How does a small protein grip a surface where greasy, aromatic side chains lie right beside charged ones? It has to cover the hydrophobic patches without stranding polar groups away from both water and partners. That is the problem posed to this helical, 81-residue minibinder by lipid-A-disaccharide synthase from Flavobacteriales.

Target sequence: MKIYIVTGEKSGDLHASKIVASLKRKSKNIFFRGWGGDNLKESGVDIVKHISETSFMGFTSVIKNIFSIIKNIRFCKKDILSYHPDVLLLVDYPGFNLKIAKFAKKRGIKVFYYIPPKVWAWNTNRINILKKYVDHIIVSFPFEVDFYKKYNIEVNYFGNLILDEVNKIKESNNSSDSVIALLPGSRKQEIDLILPKMLSVVSAFPNYNFTIGATKLFSEKYYESFLKNKDVNIVYDETYALLNRAEVALVTSGTATLETAFLNVPQVVCYKTNPITYFLAKLFIKTSFISLVNILMKKEVVNEIIQEDLNKFNLIDAINHAINNKKLIQDDYHKLRELFNSNNQLSSDRIADFVIKSI

Starting binder: DDYFLYEFLNSSDLEQPFMLFDYIMERARKKFGDNFTFEEFMEIVKEIAKKFGLSDEQEKLLKAVMAALYIMYVILEKEDD

Predicted starting complex, target first:
């Protein structure tokens, strides 16, 4: 059996690699080709386009790369035809993957979509593509089953990969170092806007050790350029270890808010983006929360500090609030964890079984 | 709803302009019908820029990105037929 995989981002690469590893443990007669990063390559996928070639930074990247984007879509379609896969496994990356789904389905290829784009009533084109051109949709959150059902789109929930990864971590005593974790995200534009604001409060908490959870996607010099003689530690690709010893965290990224909550760490959600992106977000939404924690709990479990409100004084107040209300926040995190209906089987194994069964 | 805001703000750099493109396409179809022109599409882009008070530089960028995506859409739709 031949599986063609398409993902364009590091998170999708990591998640898909867990599924591939499970498929390879379950059958020696499955072969893999497609688009991904180092995690998929290490799991044994024949990578024909690396995510470093498909990851465009910033809204302006569309203008500079429009012909490359068209060329990439054409290349993907041609490579799929040449490979003749039995299964197309699309992972996130919907601007690209929705176009590939339509192409593949018209040619009798069975299409699986893991981490599909969300749809709304105004988004009729996406609703139609998901309904007509995707055979099996696999979601990461249990509420998504009912969400997609509103649009007559049937989906599958096989557990949550983030929760599985957190459950592998041994709990430790996190009080020894009085650590405040700074998780500014993995996108350069977000780090550039948010990390300076996070660092503005260092002097207000002299009894705490501030530590940046950094990614090896960026150089040490890049992170050090923000410090300006501040006494701040940096750790690389060690986010779970950092959170496991943190008393409170300042968190930017969407999935990191959930990871922080699952590791039982009080947090302040910090968000800032360019004005065009923020204005566009306001076109679609009149409502309230940007973190998965607050969205899933349907209330303000953790403070969210957004755009112009992201300043030193509001951050100090929010950090103090998180410290002073640790028990209440952790009680809500326990309720949040219960929403995921965990069991003893890994999500990657359940997804792999479903793919094998559905052929 | 709240999940849309999360998805939009946490989308990849390429997904954000694609989501906006889809939104403008739907708005153009609603206002001008299914067979709207490039000029009518760009009229919606101008309306959005004005409504949100974008600077001249920001509006120029928005127009360029949406025009590029419109051209890509036409090329790719023609090839799929």
């Amino acid at each position: 059996m031949k599986i063609y995989i398409v993902t364009g981002e590091k998170s999708g690469d990591l998640h898909a690699s867990k599924i591939v590893a499970s498929l390879k443990r379950k059958s020696k007669n499955i072969f893999f080709r497609g688009w991904g990063g180092d995690n998929l390559k290490e799991s044994g996928v024949d990578i024909v386009k690396h995510i470093s070639e498909t990851s465009f930074m910033g809204f302006t990247s569309v203008i500079k790369n429009i012909f490359s984007i068209i060329k990439n879509i054409r290349f993907c379609k041609k490579d799929i035809l040449s490979y003749h896969p039995d299964v197309l496994l699309l992972v996130d990356y919907p601007g690209f993957n929705l176009k590939i789904a339509k192409f593949a389905k018209k040619r009798g290829i069975k299409v699986f979509y893991y981490i599909p784009p969300k749809v709304w009533a105004w988004n009729t084109n996406r609703i139609n593509i998901l309904k007509k051109y995707v055979d099996h949709i696999i979601v990461s959150f249990p509420f998504e089953v009912d969400f997609y059902k509103k649009y007559n789109i049937e989906v599958n929930y096989f557990g949550n990969l983030i929760l599985d990864e957190v459950n592998k971590i041994k709990e430790s005593n996190n009080s020894s170092d009085s650590v405040i974790a700074l998780l500014p995200g993995s996108r350069k534009q977000e780090i550039d806007l948010i990390l300076p604001k996070m660092l503005s409060v260092v002097s207000a908490f002299p009894n705490y050790n501030f530590t940046i959870g950094a990614t090896k996607l960026f150089s040490e010099k890049y992170y050090e350029s923000f410090l300006k003689n501040k006494d701040v530690n940096i750790v690389y690709d060690e986010t779970y270890a950092l959170l496991n010893r943190a008393e409170v965290a300042l968190v930017t990224s969407g999935t990191a808010t959930l990871e922080t909550a699952f590791l039982n760490v009080p947090q302040v959600v910090c968000y800032k983006t360019n004005p065009i992106t923020y204005f566009l977000a306001k076109l679609f939404i009149k409502t309230s929360f940007i973190s998965l924690v607050n969205i899933l709990m349907k209330k303000e479990v953790v403070n969210e500090i957004i755009q112009e409100d992201l300043n030193k004084f509001n951050l100090i107040d929010a950090i103090n609030h998180a410290i002073n209300n640790k028990k209440l926040i952790q009680d809500d995190y326990h309720k949040l964890r219960e929403l995921f209906n965990s069991n003893n089987q890994l999500s990657s194994d359940r997804i792999a079984d479903f793919v094998i069964k559905s052929i | 709803d709240d999940y849309f805001l999360y998805e939009f703000l946490n989308s990849s750099d390429l997904e954000q302009p694609f989501m906006l493109f889809d939104y403008i396409m739907e708005r153009a179809r609603k206002k001008f019908g299914d067979n709207f022109t490039f000029e009518e599409f760009m009229e919606i882009v101008k309306e959005i820029a004005k409504k949100f008070g974008l600077s001249d530089e920001q509006e120029k960028l928005l127009k360029a990105v949406m025009a590029a995506l419109y051209i890509m859409y036409v090329i790719l739709e023609k090839e799929d037929d």

All structures here are predictions, and every effect on binding is computed from them, not measured. Each variant is built on the incumbent, the best design so far, and compared with it.

What do Y3W + P17S do in helices 1 and 2? Result: predicted affinity increases, and this variant becomes the incumbent. Trp3 keeps the tyrosine's contacts with target Lys118, Phe143 and Ile295 and also reaches Leu292 and Leu296. Ser17 stays against target Phe59 but loses Val62. The larger ring plausibly fills its hydrophobic patch better, although either replacement could be responsible.

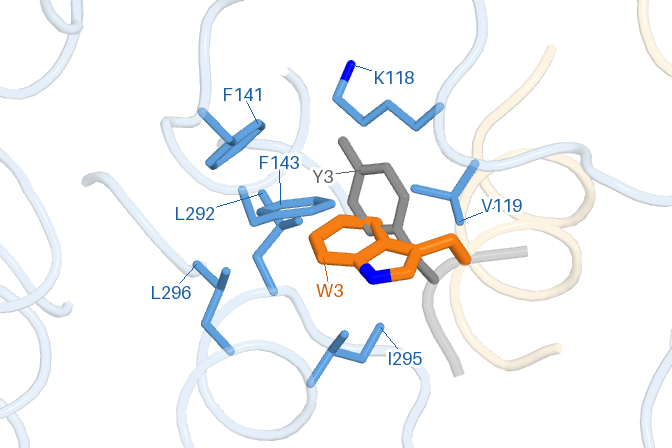
Y3W, with the old side chain gray, the new one orange, and target residues including Phe143, Leu292 and Leu296 blue. Throughout, dashed lines are the polar contacts of just the one model drawn; only those that persist from model to model count as bonds in the text.

What about W3Y + E7F + M19D? Result: predicted affinity decreases. Tyr3 gives up target Lys118 and Leu292, while Phe7 trades target Trp120 for Phe143. Asp19 forms a salt bridge with target Arg126 but abandons methionine's contact with Trp120. The new ion pair may not repay the lost packing.

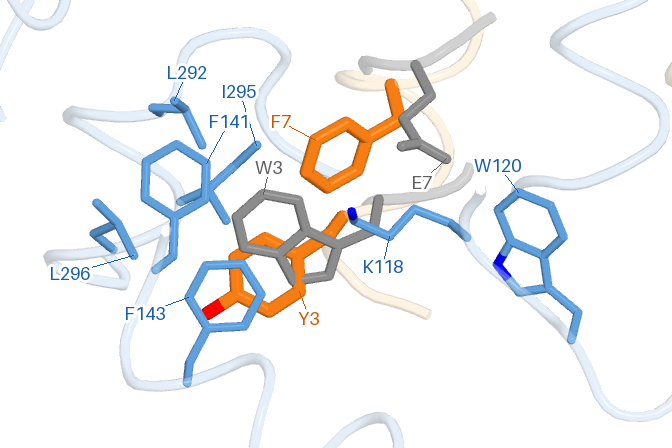
W3Y and E7F near target Lys118, Trp120, Phe143 and Leu292.

How does E15K + E79L fare? Result: a large decrease in predicted affinity. In helix 2, Glu15 hydrogen-bonds to the backbone of target Gly95 and pairs with Arg126; lysine loses both, though it finds target Asp92. Leu79 still touches target Arg74 but cannot form a salt bridge. Either missing carboxylate could matter.

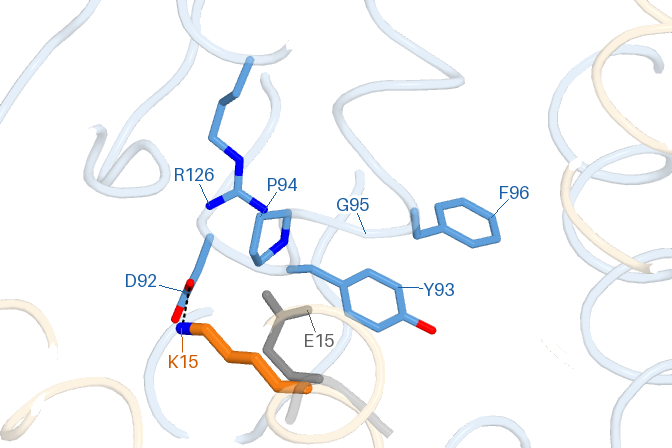
E15K among target Asp92, Gly95 and Arg126.

What follows from D1L + S17F + L20A? Result: modelled affinity decreases. Leu1 picks up target Ile295, and Phe17 spreads from target Phe59 onto Gly58 and Val62. However, Ala20 no longer reaches target Phe284, and binder Val65 and Leu69 lose target Val62, suggesting that the new ring displaces existing packing.

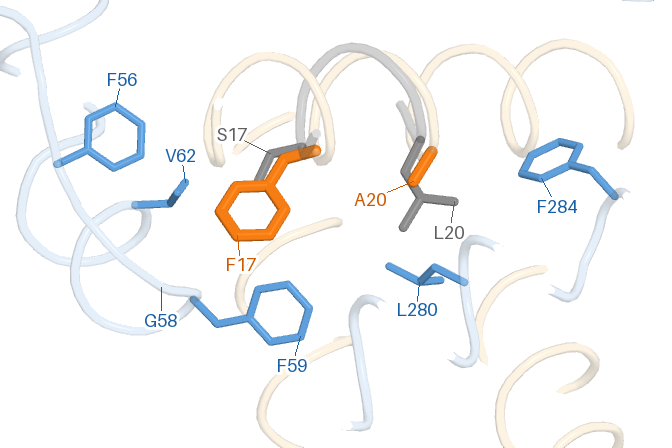
S17F and L20A with target Phe59, Val62, Leu280 and Phe284.

How does helix 2 respond to E15D + Y23R? Result: predicted affinity goes down. Asp15 retains the bond to target Gly95, but the shorter acid loses Arg126 and sits near the target's like-charged Glu9. Arg23 keeps target Trp122 and Phe284 while dropping Leu283. Reach may matter as well as charge at position 15.

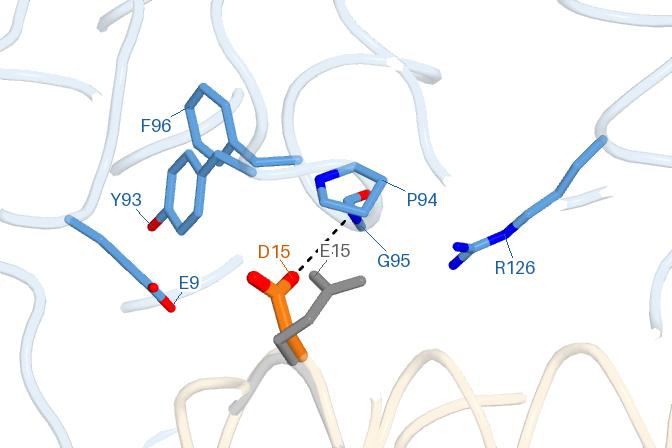
E15D beside target Glu9, Gly95 and Arg126.

What happens with L5A + D13P + I44V? Result: predicted affinity increases, and all three replacements are carried forward. Ala5 exchanges target Ala281 and Ile290 for Thr287. Pro13 rests on target Gly58 without aspartate's hydrogen bond, and position 44 has no stable target contact either way. The contacts offer no clear explanation, though proline may help organize the start of helix 2.

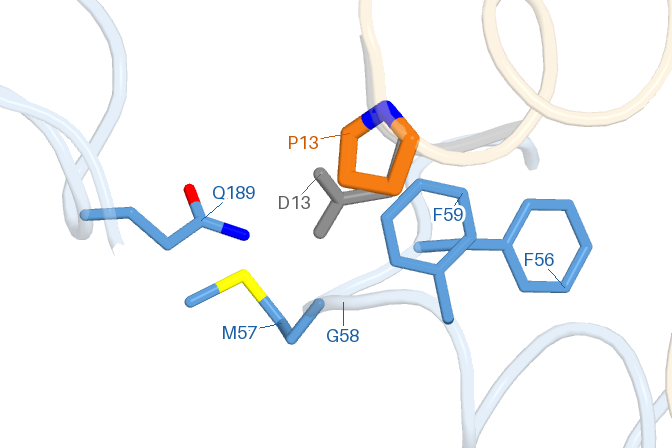
D13P next to target Met57, Gly58 and Phe59.

Where does S11D + L69S lead? Result: to a decrease in predicted affinity. Loop position 11 only grazes target Arg187 before and after. Ser69 loses leucine's faint contact with target Val62 and Ile66, and binder Ala68 also leaves Ile66. A polar residue may suit this greasy face poorly.

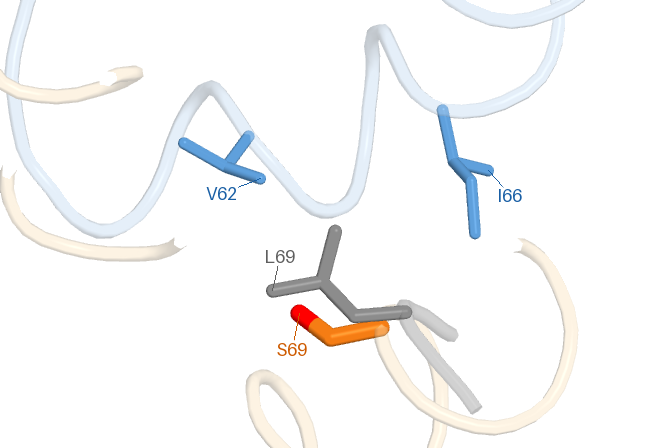
L69S opposite target Val62 and Ile66.

What is the effect of Y6L + E26T + L69W? Result: computed affinity decreases. Leu6 keeps target Leu292 and Ile295 but swaps Gly254 for Ser291. Thr26 loses glutamate's hydrogen bond to target Thr124. Trp69 settles against target Val62 as binder Leu14 loses that contact, so crowding may contribute.

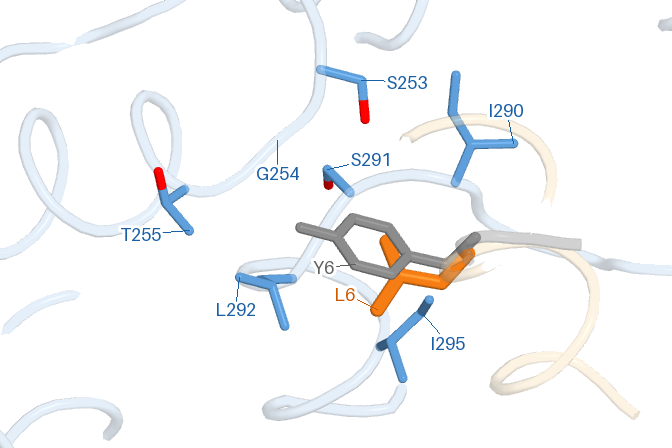
Y6L among target Gly254, Ser291, Leu292 and Ile295.

And F4N + Y23D? Result: predicted affinity is essentially unchanged, so the incumbent stays. Both polar replacements still touch target Trp122 and Phe284. Asn4 loses target Trp120 but gains Val119 and a hydrogen bond to Trp122, which may offset the missing rings.

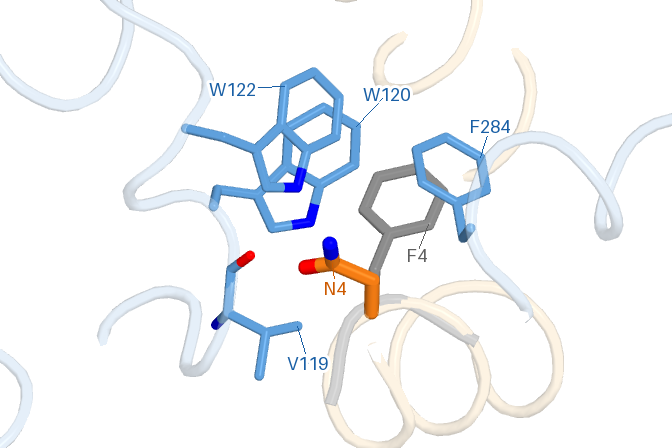
F4N with target Val119, Trp120, Trp122 and Phe284.

What does D1W + D2A do at the N-terminus? Result: expected affinity decreases. Trp1 gains packing against target Ile285, but Ala2 cannot make aspartate's hydrogen bond to target Thr287. That bond may be worth more than a terminal aromatic contact.

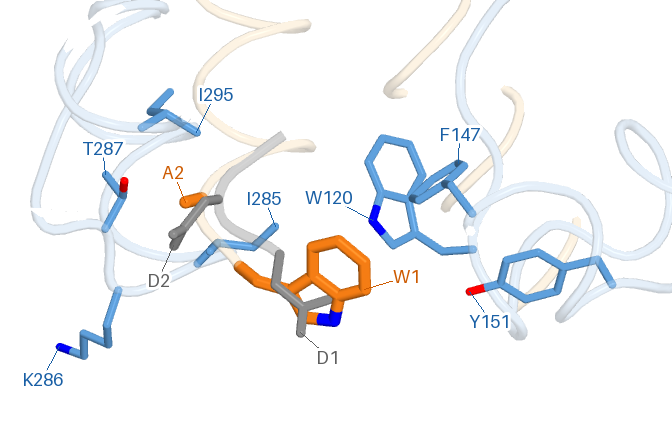
D1W and D2A near target Ile285, Thr287 and Ile295.

How does the site take S12F + E15Y? Result: predicted affinity decreases sharply. Phe12 lies against target Glu9, which serine only brushes. Tyr15 has no lasting target contact, forfeiting glutamate's hold on target Pro94 and Gly95. Suspicion again falls on losing Glu15, though that replacement is not isolated.

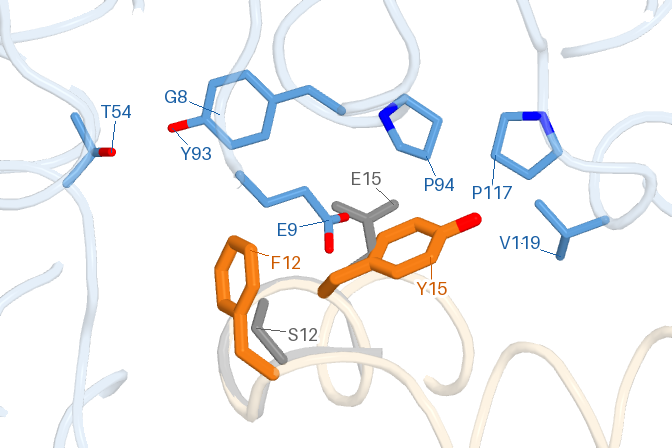
S12F and E15Y around target Glu9, Tyr93 and Pro94.

What comes of W3D + D22N? Result: a decrease in modelled affinity. Asp3 loses the whole patch that tryptophan covers, from target Lys118 and Phe143 to Leu292, Ile295 and Leu296. Neutral Asn22 gives up the salt bridge to target Arg126. Both losses are plausible causes.

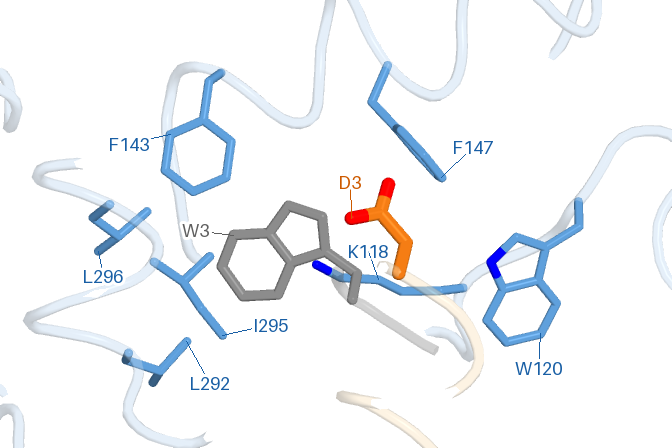
W3D with target Lys118, Phe143, Leu292 and Ile295.

Does L54A + Q58M shift the balance? Result: predicted affinity holds about level, and neither replacement is kept. Ala54, in a loop, still touches target Phe279. Met58 moves from target Ile276 to Phe279 while binder Leu61 takes up Ile276, apparently an even exchange.

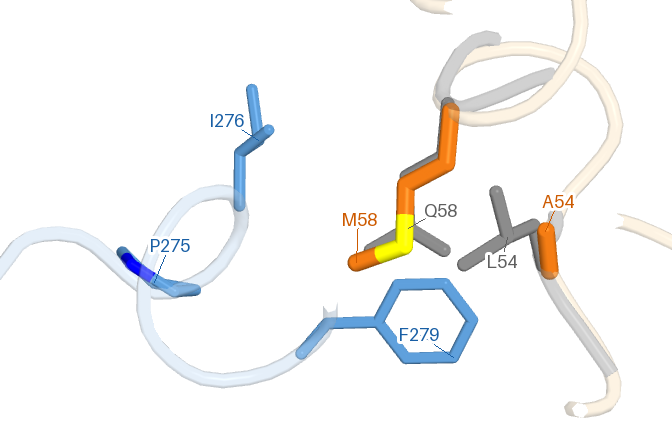
L54A and Q58M beside target Pro275, Ile276 and Phe279.

What do V65L + E79D do in helix 4? Result: predicted affinity increases, making this variant the incumbent. Leu65 keeps target Phe59 and Ile63 and adds Val62, while Asp79 preserves the salt bridge to target Arg74. Leucine's longer reach is a reasonable explanation, but the two effects are not separated.

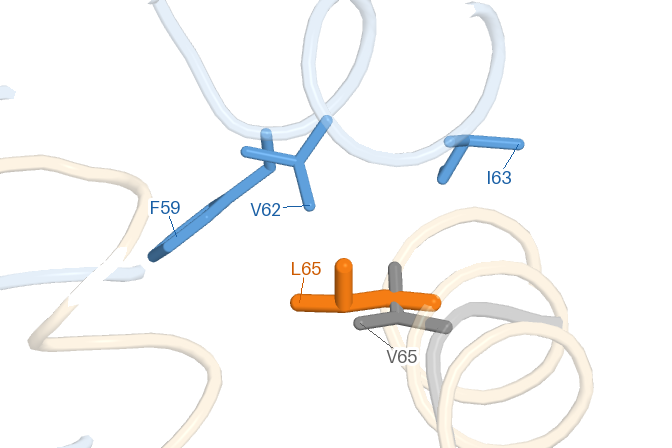
V65L facing target Phe59, Val62 and Ile63.

How does N10T + L54W + Q58I compare? Result: little change in predicted affinity, and the incumbent remains. Thr10 keeps its backbone bond to target Arg187 but trades a hydrogen bond with Gly254 for contact with Ser253. Trp54 adds target Leu280 and Leu283, and Ile58 adds target Phe279. Extra packing brings no net predicted gain here.

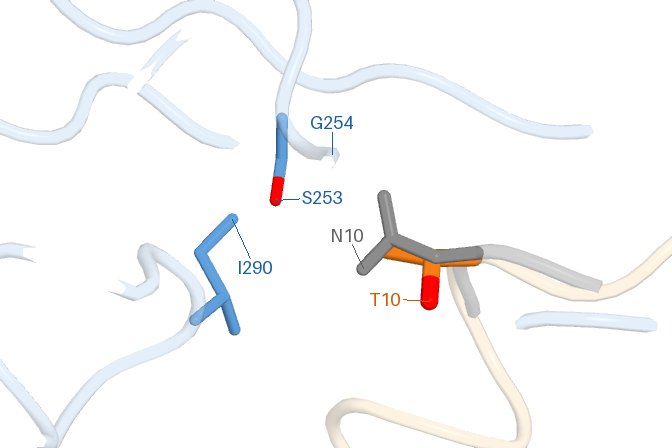
N10T near target Ser253, Gly254 and Ile290.

What about A5I + P13N + L20H? Result: computed affinity decreases. Ile5 packs more broadly than alanine, against target Ala281, Lys282 and Ile285. Asn13 adds hydrogen bonds to target Gly58 and Gln189, and His20 keeps target Leu280. However, binder Phe8 loses target Leu280, and binder Leu9 loses target Ala281. That disturbance, or the loss of proline's rigidity, may outweigh the additions.

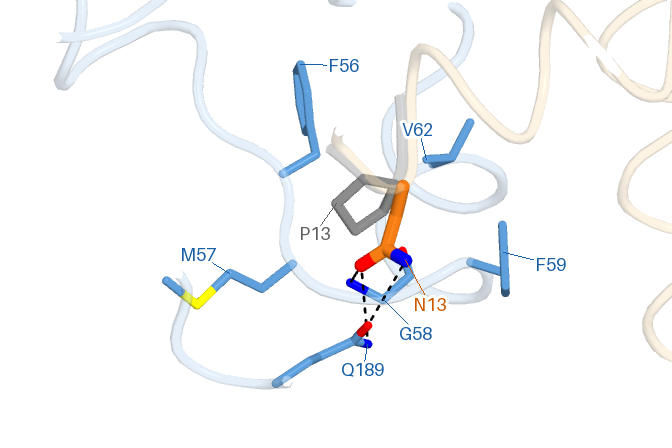
P13N with target Gly58, Phe59 and Gln189.

What does F8R + L69A bring? Result: a steep decrease in predicted affinity. Phe8 sits against target Thr277, Leu280 and Ala281. Arginine keeps only Ala281 of these, shifting toward target Trp120, Phe284 and Ile285 and approaching the positive Arg126. Position 69 merely skims target Ile66 either way, so a poorly placed charge at position 8 seems the likelier cause.

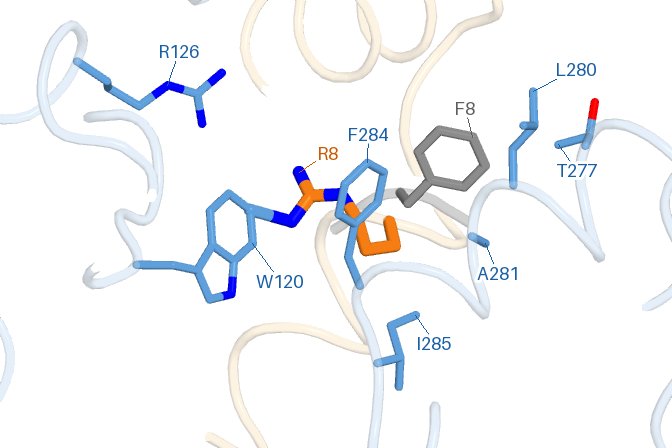
F8R among target Trp120, Arg126, Leu280 and Ala281.

The best design overall carries Y3W + L5A + D13P + P17S + I44V + V65L + E79D. Its interface is modelled confidently, and its predicted affinity is far above that of the starting binder.

Final binder: DDWFAYEFLNSSPLEQSFMLFDYIMERARKKFGDNFTFEEFMEVVKEIAKKFGLSDEQEKLLKALMAALYIMYVILEKDDD

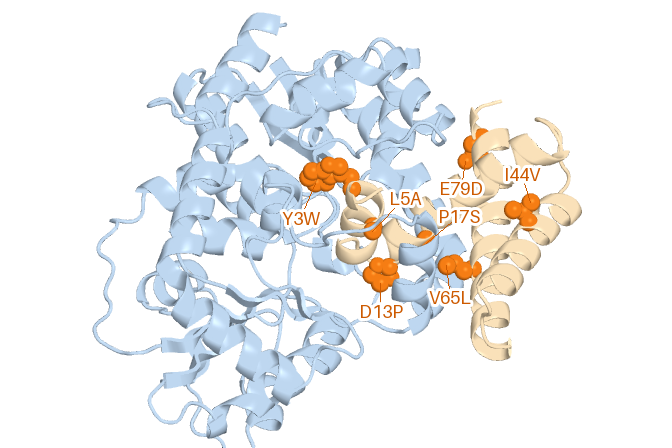
The final complex, with the target pale blue, the binder pale orange, and side chains that differ from the start as orange spheres.

For this target, the predictions favor hydrophobic packing bordered by well-placed acids, although each individual preference is inferred from combined replacements. On helix 1, they favor a large aromatic, Trp3, against target Phe143 and Leu292, with Tyr6 alongside and nonpolar Phe8 and Leu9 around target Ala281. On helix 4, Leu65, Met72 and Leu76 cover the target's greasy helix from Phe59 to Ile73. Proline suits the start of helix 2, and small residues suffice at binder positions 5 and 17.

Among polar contacts, Glu15 has the strongest support, reaching target Gly95 and Arg126. The favored design also pairs binder Asp22, Asp79 and Asp80 with target Arg126, Arg74 and Lys77 respectively, and keeps binder Asp2 and Glu26 beside target Thr287 and Thr124. Binder positions 4, 54 and 58 appear more tolerant. The predictions argue against shortening, reversing or removing the acid at position 15, putting charge at positions 3 or 8, and adding bulk that displaces a neighbor's packing.